An isoleucine flanked by glycines, near the end of the chain, marks this site on a copper chaperone from Cytophagales. The site also takes in the N-terminus and several strands bearing basic side chains.

Target sequence, possibly a single domain of the protein: MKIIKFKTNIESEEALTKVASYLDKEESISRWHVDTESKDKLLSVSGTDLDPHRIENVVQQAGYKAEIIRVVGIGGKDL

Starting antibody Fv: VH: QITLKESGPTLVKPTQTLTLTCTFSGFSLSTDDVFVSWIRQPPGKALEWLALIDEDNLIINNPSLKSRLTVTKDTSKNQVVLTMTNMDPVDTATYYCARSYGSAGFDYWGQGTLVTVSS VL: DIQMTQSPSSLSTSVGDRVTITCRASQGIGKYLAWYQQKPGKAPKLLIYEASKLQSGVASRFSGSGSGTDFTFTISSLQPEDVATYFCQQVYGEPLTFGQGTKLEIK

Here is the predicted structure of the unmutated complex.
């Protein structure tokens, strides 16, 4: 299982609602979370066959930006 | 010295909600990149992973239990909390919290707490 | 779910003997496997991570090997203090899953 971290501009409840309508349709995504209180508005995404470029594109289709910053395993180790 | 300690009730009735708290010492949930998991073990049976919370508050639940589980983190108290709804006698087990950090295994475990679900 | 199957379920052998325990995953997990020792009334103790890496402070008689679906845990020379139940765990897929355990006893 991978957890991918993205820096985003998803900072409001309106932004979350829009992004959720796109991310919730992705079958490869098991869980996702945006920490809107963090500086980087970190998006965390879990799954086993994730494509970071696909996730960046899906967030862009929702009208926001995501930039991959790291990929981690279940134990918090970078992959 | 890193330690984890589970606290909460040891006896609950069927249908009640269980709340367990894991308290960390010697390690900071606010500044260190750790995952915290909850794991249970029914008497004489295999370990079952319940859920984890990562450093950025992503929560991953065991799908068989996901509607019953809530995990929260309180970094100011250095605590992680498990809430499990609608307890049943089959949920009788020792409940552990454990961390993972820089490795692919759980390197520190709490001592565990036995929770009995009985009328 | 990725099922982890251990063999044997129990084992009785003599001090000084070589012990071998196997763990099979129902699908490929790379090297995302850990081994634990658990004594009665105690939490599990991590021995091996990433299939073959020895955890700090763990005796060198413990070792692990394998990748993909087939994994082996070895105690090179059994000591009296090694009486315990041993578990494998995969950390590749969601949910994380454990083997059913192997109970090790001394004759």
């Amino acid at each position: 299982m991978k957890i991918i971290k993205f820096k985003t501009n998803i900072e409001s409840e309106e932004a979350l609602t829009k992004v959720a309508s796109y991310l919730d349709k992705e079958e490869s995504i098991s869980r996702w979370h945006v920490d809107t209180e963090s500086k980087d508005k970190l998006l965390s995404v879990s799954g086993t066959d994730l494509d970071p470029h696909r996730i960046e594109n899906v967030v862009q289709q929702a009208g926001y930006k995501a930039e991959i910053i790291r990929v981690v395993g279940i134990g918090g180790k970078d992959l | 010295q890193i330690t984890l300690k589970e606290s909460g009730p040891t006896l609950v009735k069927p249908t009640q909600t269980l709340t367990l708290t894991c308290t960390f010492s010697g390690f900071s949930l606010s500044t260190d990149d750790v995952f915290v998991s909850w794991i249970r073990q029914p008497p004489g049976k295999a370990l079952e992973w319940l859920a984890l919370i990562d450093e950025d508050n992503l929560i991953i639940n065991n799908p068989s239990l996901k509607s019953r589980l809530t995990v929260t983190k309180d970094t100011s108290k250095n605590q992680v909390v498990l809430t499990m709804t609608n307890m049943d006698p089959v949920d009788t087990a020792t409940y552990y919290c454990a961390r993972s950090y820089g490795s692919a295994g759980f390197d520190y475990w709490g001592q565990g707490t036995l929770v009995t679900v009985s009328s | 779910d990725i099922q982890m199957t251990q063999s044997p379920s129990s084992l009785s052998t003599s001090v000084g003997d070589r012990v071998t325990i196997t763990c099979r995953a129902s699908q490929g997990i790379g090297k995302y496997l850990a081994w634990y020792q658990q004594k009665p009334g105690k939490a599990p103790k991590l021995l091996i991570y990433e299939a073959s890496k020895l955890q700090s402070g763990v005796a060198s008689r413990f070792s692990g090997s394998g990748s993909g679906t087939d994994f082996t845990f070895t105690i090179s020379s059994l000591q009296p203090e090694d009486v315990a139940t041993y578990f494998c765990q995969q950390v590749y897929g969601e949910p994380l899953t454990f083997g059913q355990g192997t109970k090790l006893e001394i004759k």

Every structure and binding outcome here was predicted, with no measurement behind it. Binder residues carry H: or L: for the heavy or light chain, and target residues have no prefix. Numbering is sequential along each chain and follows no antibody scheme.

## Round 1

Changing I to Y at position H:60, in CDR-H2, was expected to give a stronger binder. The tyrosine kept contact with M1 and I3 and exchanged S46 for R31, perhaps benefiting from its longer reach, while nearby H:L58 shifted toward H33. This variant became the parent sequence.

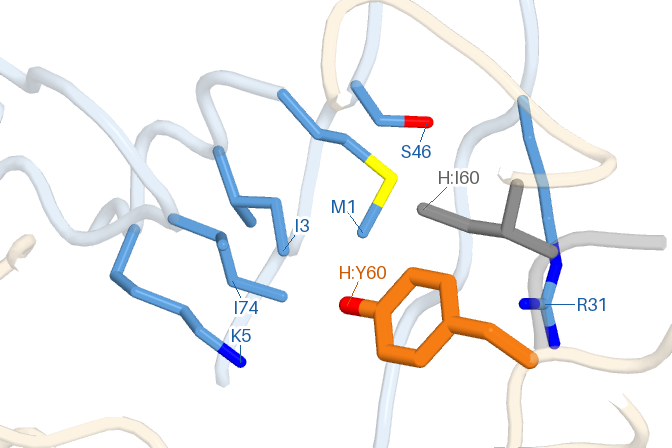
I to Y at position H:60, with the old side chain gray, the new one orange, and target residues including M1, I3 and R31 blue. The close-ups each come from a single predicted structure, whose polar contacts are dashed; only those that persist from model to model count as bonds in the text.

## Round 2

The edits were F to L at position H:35 (CDR-H1), L to F at H:58 (CDR-H2) and Y to E at L:32 (CDR-L1). A stronger binder was expected, and all were carried forward. L:E32 formed a salt bridge with K2 and a hydrogen bond to the M1 backbone. H:L35 retained V72 and I74, and H:F58 lay against H33. No single edit could be credited.

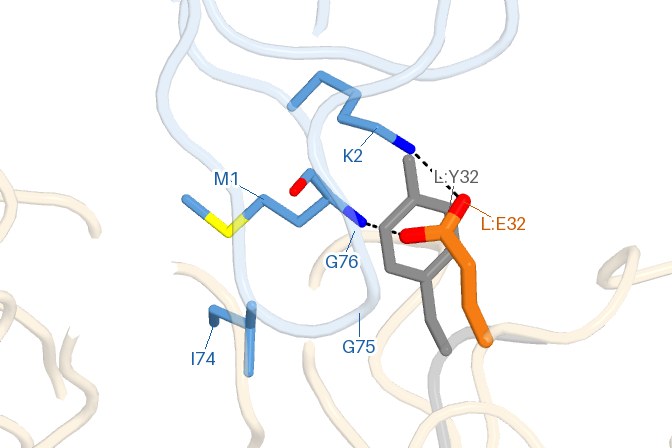
Y to E at position L:32, beside M1, K2 and G75.

## Round 3

Y to V at position H:60, with E back to Y at L:32, gave an expected stronger binder and the new parent sequence. L:Y32 gave up the K2 salt bridge and rested on G75 and G76. The valine only grazed the target, but H:F58 gained I3 and V45, suggesting that a smaller neighbor let the ring settle onto the strands.

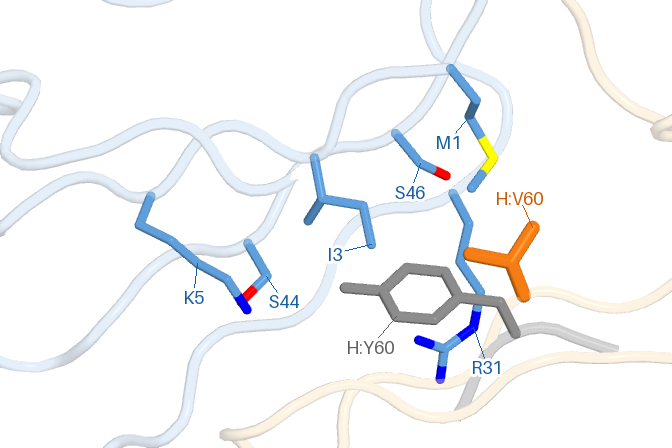
Y to V at position H:60, near M1, I3 and S46.

## Round 4

With Y to R at position L:92, in CDR-L3, expected binding was about unchanged, and the parent sequence stayed. A salt bridge to D49 replaced packing against T48 and a backbone hydrogen bond with M1, apparently an even exchange.

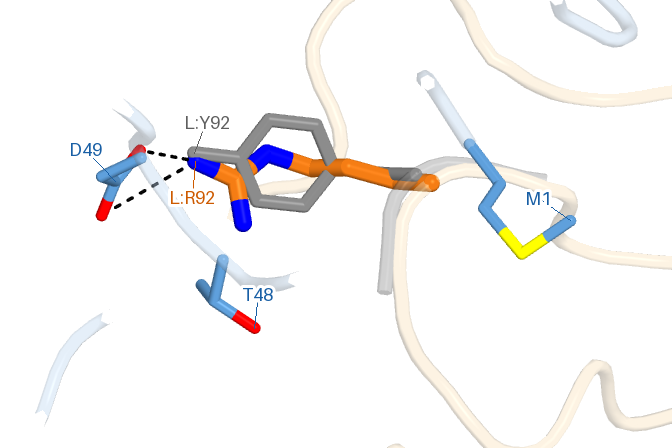
Y to R at position L:92, with M1, T48 and D49.

## Round 5

I to K at position H:59 (CDR-H2) and S to F at H:100 (CDR-H3) were expected to make a much weaker binder and were discarded. H:K59 preserved the backbone hydrogen bond to R31. H:F100 pressed against I74, while H:S103 lost its bond to G73, so the ring may have crowded the loop.

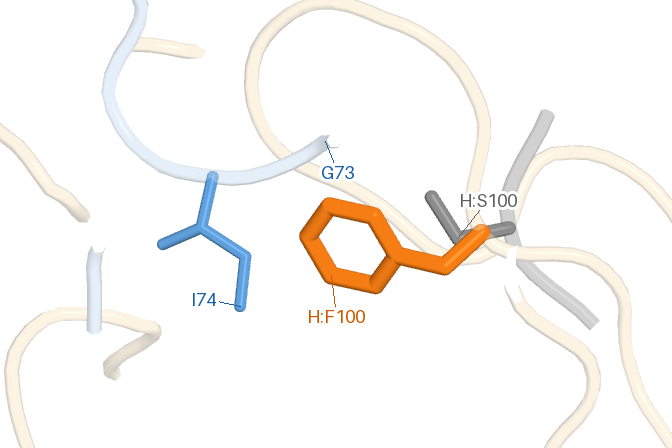
S to F at position H:100, next to G73 and I74.

## Round 6

CDR-H2 received E to W at position H:55, D to S at H:56 and V to I at H:60. The variant was expected to bind about as well as the parent sequence and was not adopted. Salt bridges from the replaced acids gave way to tryptophan packing across K5, R70 and V72 and a serine hydrogen bond to K5, while H:I60 met M1. H:D32 and H:D33 paired with R70, possibly compensating.

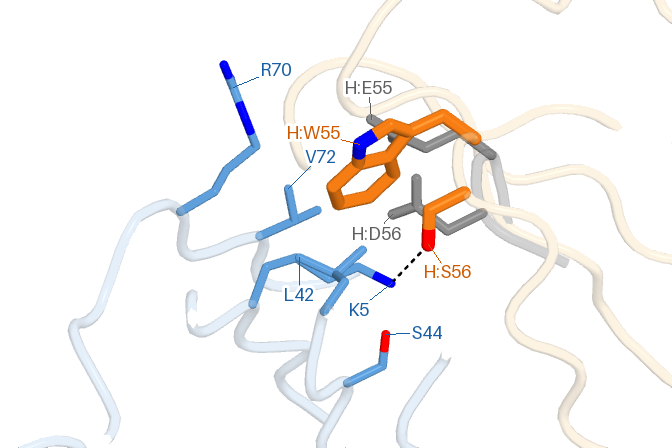
E to W at position H:55 and D to S at H:56, with K5, R70 and V72.

## Round 7

After L to H at position H:52 (CDR-H2) and S to G at H:100, a much weaker binder was expected, and neither edit was kept. The histidine still contacted M1, and H:G102 gained backbone hydrogen bonds along G73 to G75, although H:S103 lost its bond to G73. A polar ring against methionine or a looser CDR-H3 might have outweighed the gains.

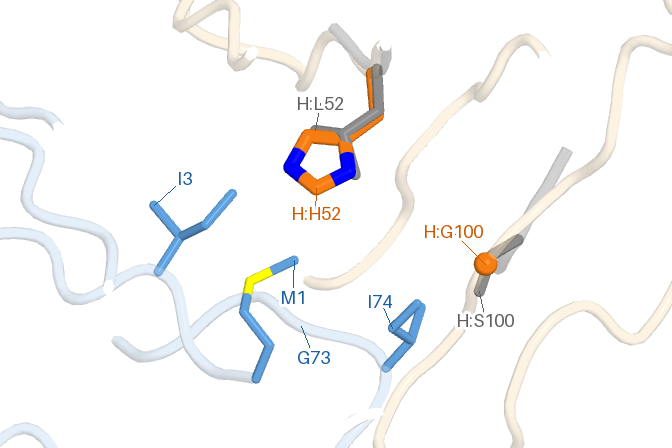
L to H at position H:52 and S to G at H:100, with M1, G73 and I74.

## Round 8

The light chain took E to N at position L:50 (CDR-L2), plus G to W at L:93 and L to K at L:96 (CDR-L3). This was expected to be a far weaker binder and was dropped. The Fv docked differently, with L:W93 on G76 and L:N50 lacking a stable contact. L:L96 had covered M1, whereas the lysine sat near the similarly charged R70, probably unfavorably.

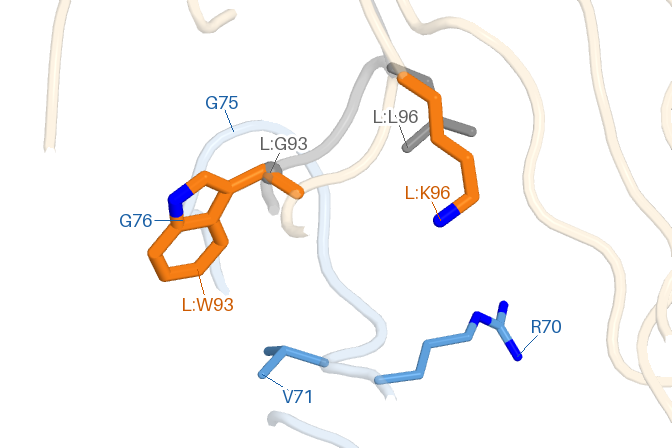
G to W at position L:93 and L to K at L:96, near R70 and G76, with the old binder superposed on the new pose.

## Round 9

Reverting F to L at position H:58 was, by itself, expected to yield a much weaker binder, so phenylalanine stayed. Its ring had spanned I3, R31 to H33 and S44 to S46, whereas leucine missed H33, V45 and S46. A broad, flat side chain seemed better suited to this face of the strands.

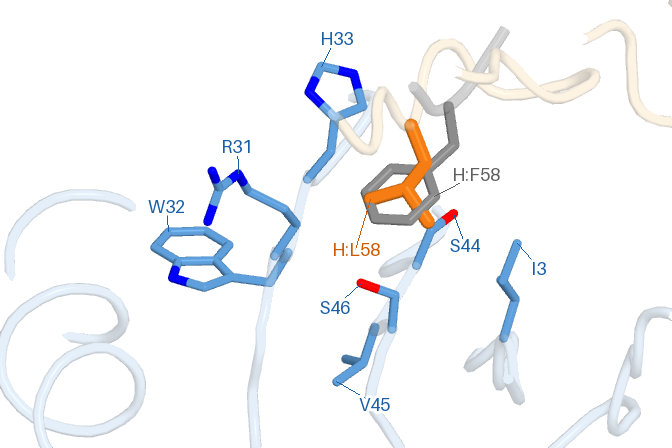
F to L at position H:58, against I3, R31, H33, V45 and S46.

## Round 10

G to S at position L:93 left expected binding essentially the same and was not retained. Either residue only brushed T48. Neighboring L:E94 lost packing with S46 and a hydrogen bond to G47, at little apparent cost.

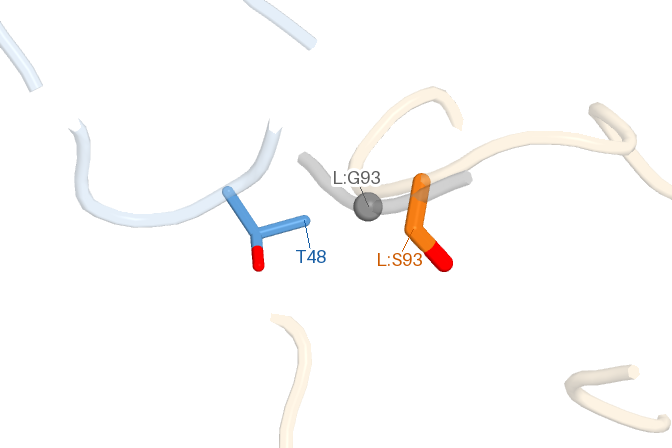
G to S at position L:93, beside T48.

## Round 11

Together, L to N at position H:35, D to I at H:56 and G to I at L:93 gave an expected much weaker binder, which was set aside. Asparagine scarcely reached the nonpolar V72 and I74, and H:I56 could not form salt bridges with K5 and R70. Either loss may have outweighed the new packing of L:I93 against T48.

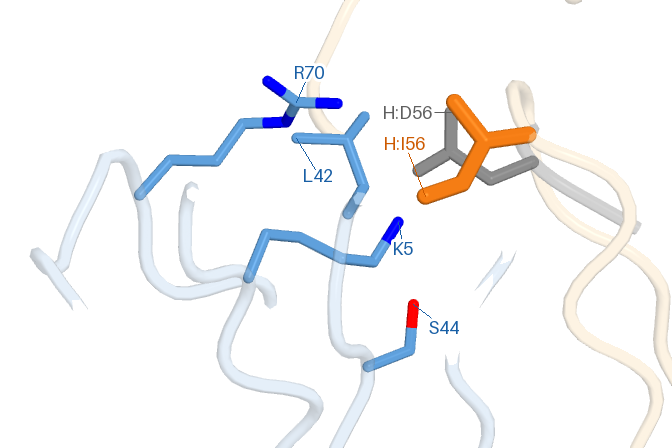
D to I at position H:56, among K5, L42 and R70.

## Round 12

This round combined E to V at position H:55, F to L at H:58 and A to P at H:104 (CDR-H3). A much weaker binder was expected, and the parent sequence stood. H:V55 lost the R70 salt bridge, and H:L58 again covered less of the strands. Proline, like alanine, only skimmed I74 and G75. Judging by round 9, the leucine could have sufficed.

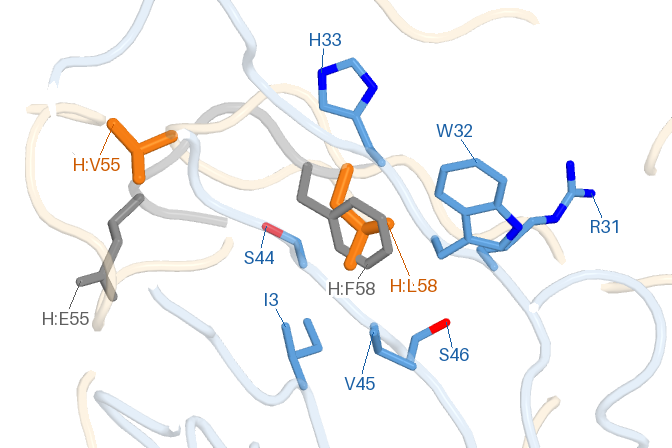
F to L at position H:58 and E to V at H:55, with I3, R31 and H33.

## Round 13

A variant with E to Y at position H:55 and F to Q at H:58 was expected to be a far weaker binder and was not kept. Tyrosine replaced the R70 salt bridge with a hydrogen bond. Glutamine bonded to S46 and the R31 backbone, but these polar contacts seemed a poor substitute for aromatic packing.

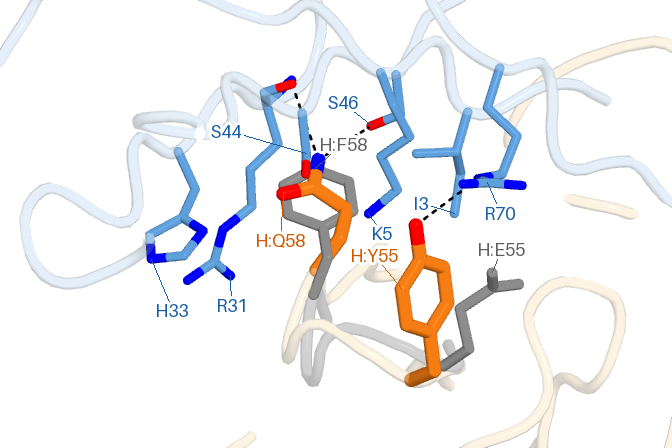
F to Q at position H:58 and E to Y at H:55, with K5, R31, S46 and R70.

## Round 14

For S to K at position H:103, in CDR-H3, the expectation was a comparable binder, and serine was retained. The backbone hydrogen bond with G75 survived, while the bond to G73 and packing with G76 disappeared. Loss of the G73 bond was therefore unlikely to explain the earlier declines alone.

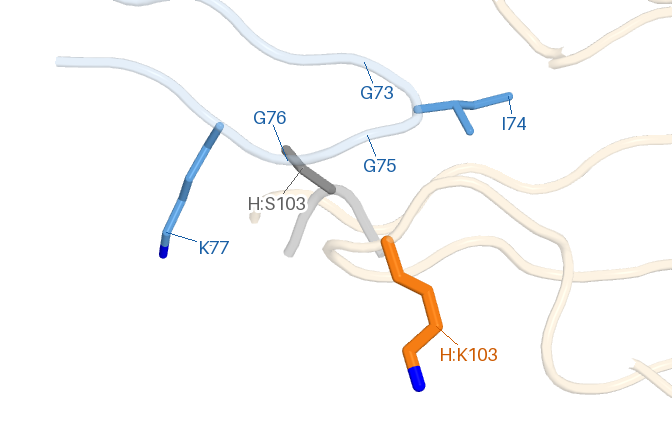
S to K at position H:103, alongside G73 through K77.

## Round 15

In CDR-H1, D to Y at position H:33 and L to M at H:35 were expected to produce a weaker binder, and neither was adopted. Tyrosine traded the K77 salt bridge for packing against R70 and V72. Methionine kept I74 but moved from V72 to I3 and G73. The lost charge pair was a plausible cause, though not isolated.

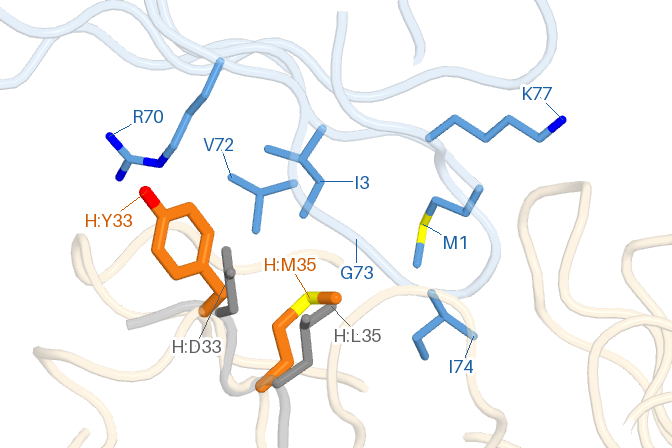
D to Y at position H:33 and L to M at H:35, with R70, V72, I74 and K77.

## Final design and target preferences

The best design came from round 3: VH: QITLKESGPTLVKPTQTLTLTCTFSGFSLSTDDVLVSWIRQPPGKALEWLALIDEDNFIVNNPSLKSRLTVTKDTSKNQVVLTMTNMDPVDTATYYCARSYGSAGFDYWGQGTLVTVSS VL: DIQMTQSPSSLSTSVGDRVTITCRASQGIGKYLAWYQQKPGKAPKLLIYEASKLQSGVASRFSGSGSGTDFTFTISSLQPEDVATYFCQQVYGEPLTFGQGTKLEIK

It carried F to L at position H:35, L to F at H:58 and I to V at H:60, and was expected to be a much stronger binder than the starting Fv.

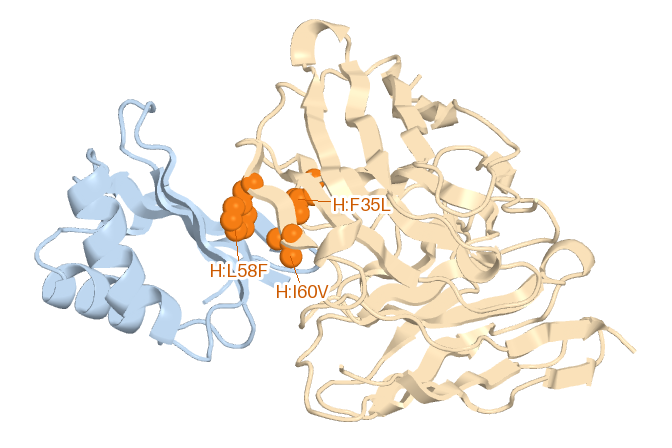
The final complex, with the target pale blue, the binder pale orange and side chains differing from the start as orange spheres.

Most clearly, the predictions favored phenylalanine at H:58, spread across I3, R31 to H33 and S44 to S46. A small neighbor at H:60 may have helped it fit. They also favored designs with nonpolar side chains at H:35, against V72 and I74, and at H:52 and L:96, against M1, although this evidence came from combined edits.

Acids at H:54 to H:56 and H:33 matched K5, R70 and K77, and partial replacement was tolerated in one variant where other contacts filled in. Backbone hydrogen bonds from L:V91 and L:Y92 to M1, and from H:S103 to G75, held the target near both ends, and single edits at L:92, L:93 and H:103 made little difference.

The predictions argued against leucine at H:58. With less certainty about individual causes, they also disfavored glutamine there, polar residues at the nonpolar contacts with M1 and I74, and phenylalanine or glycine at H:100.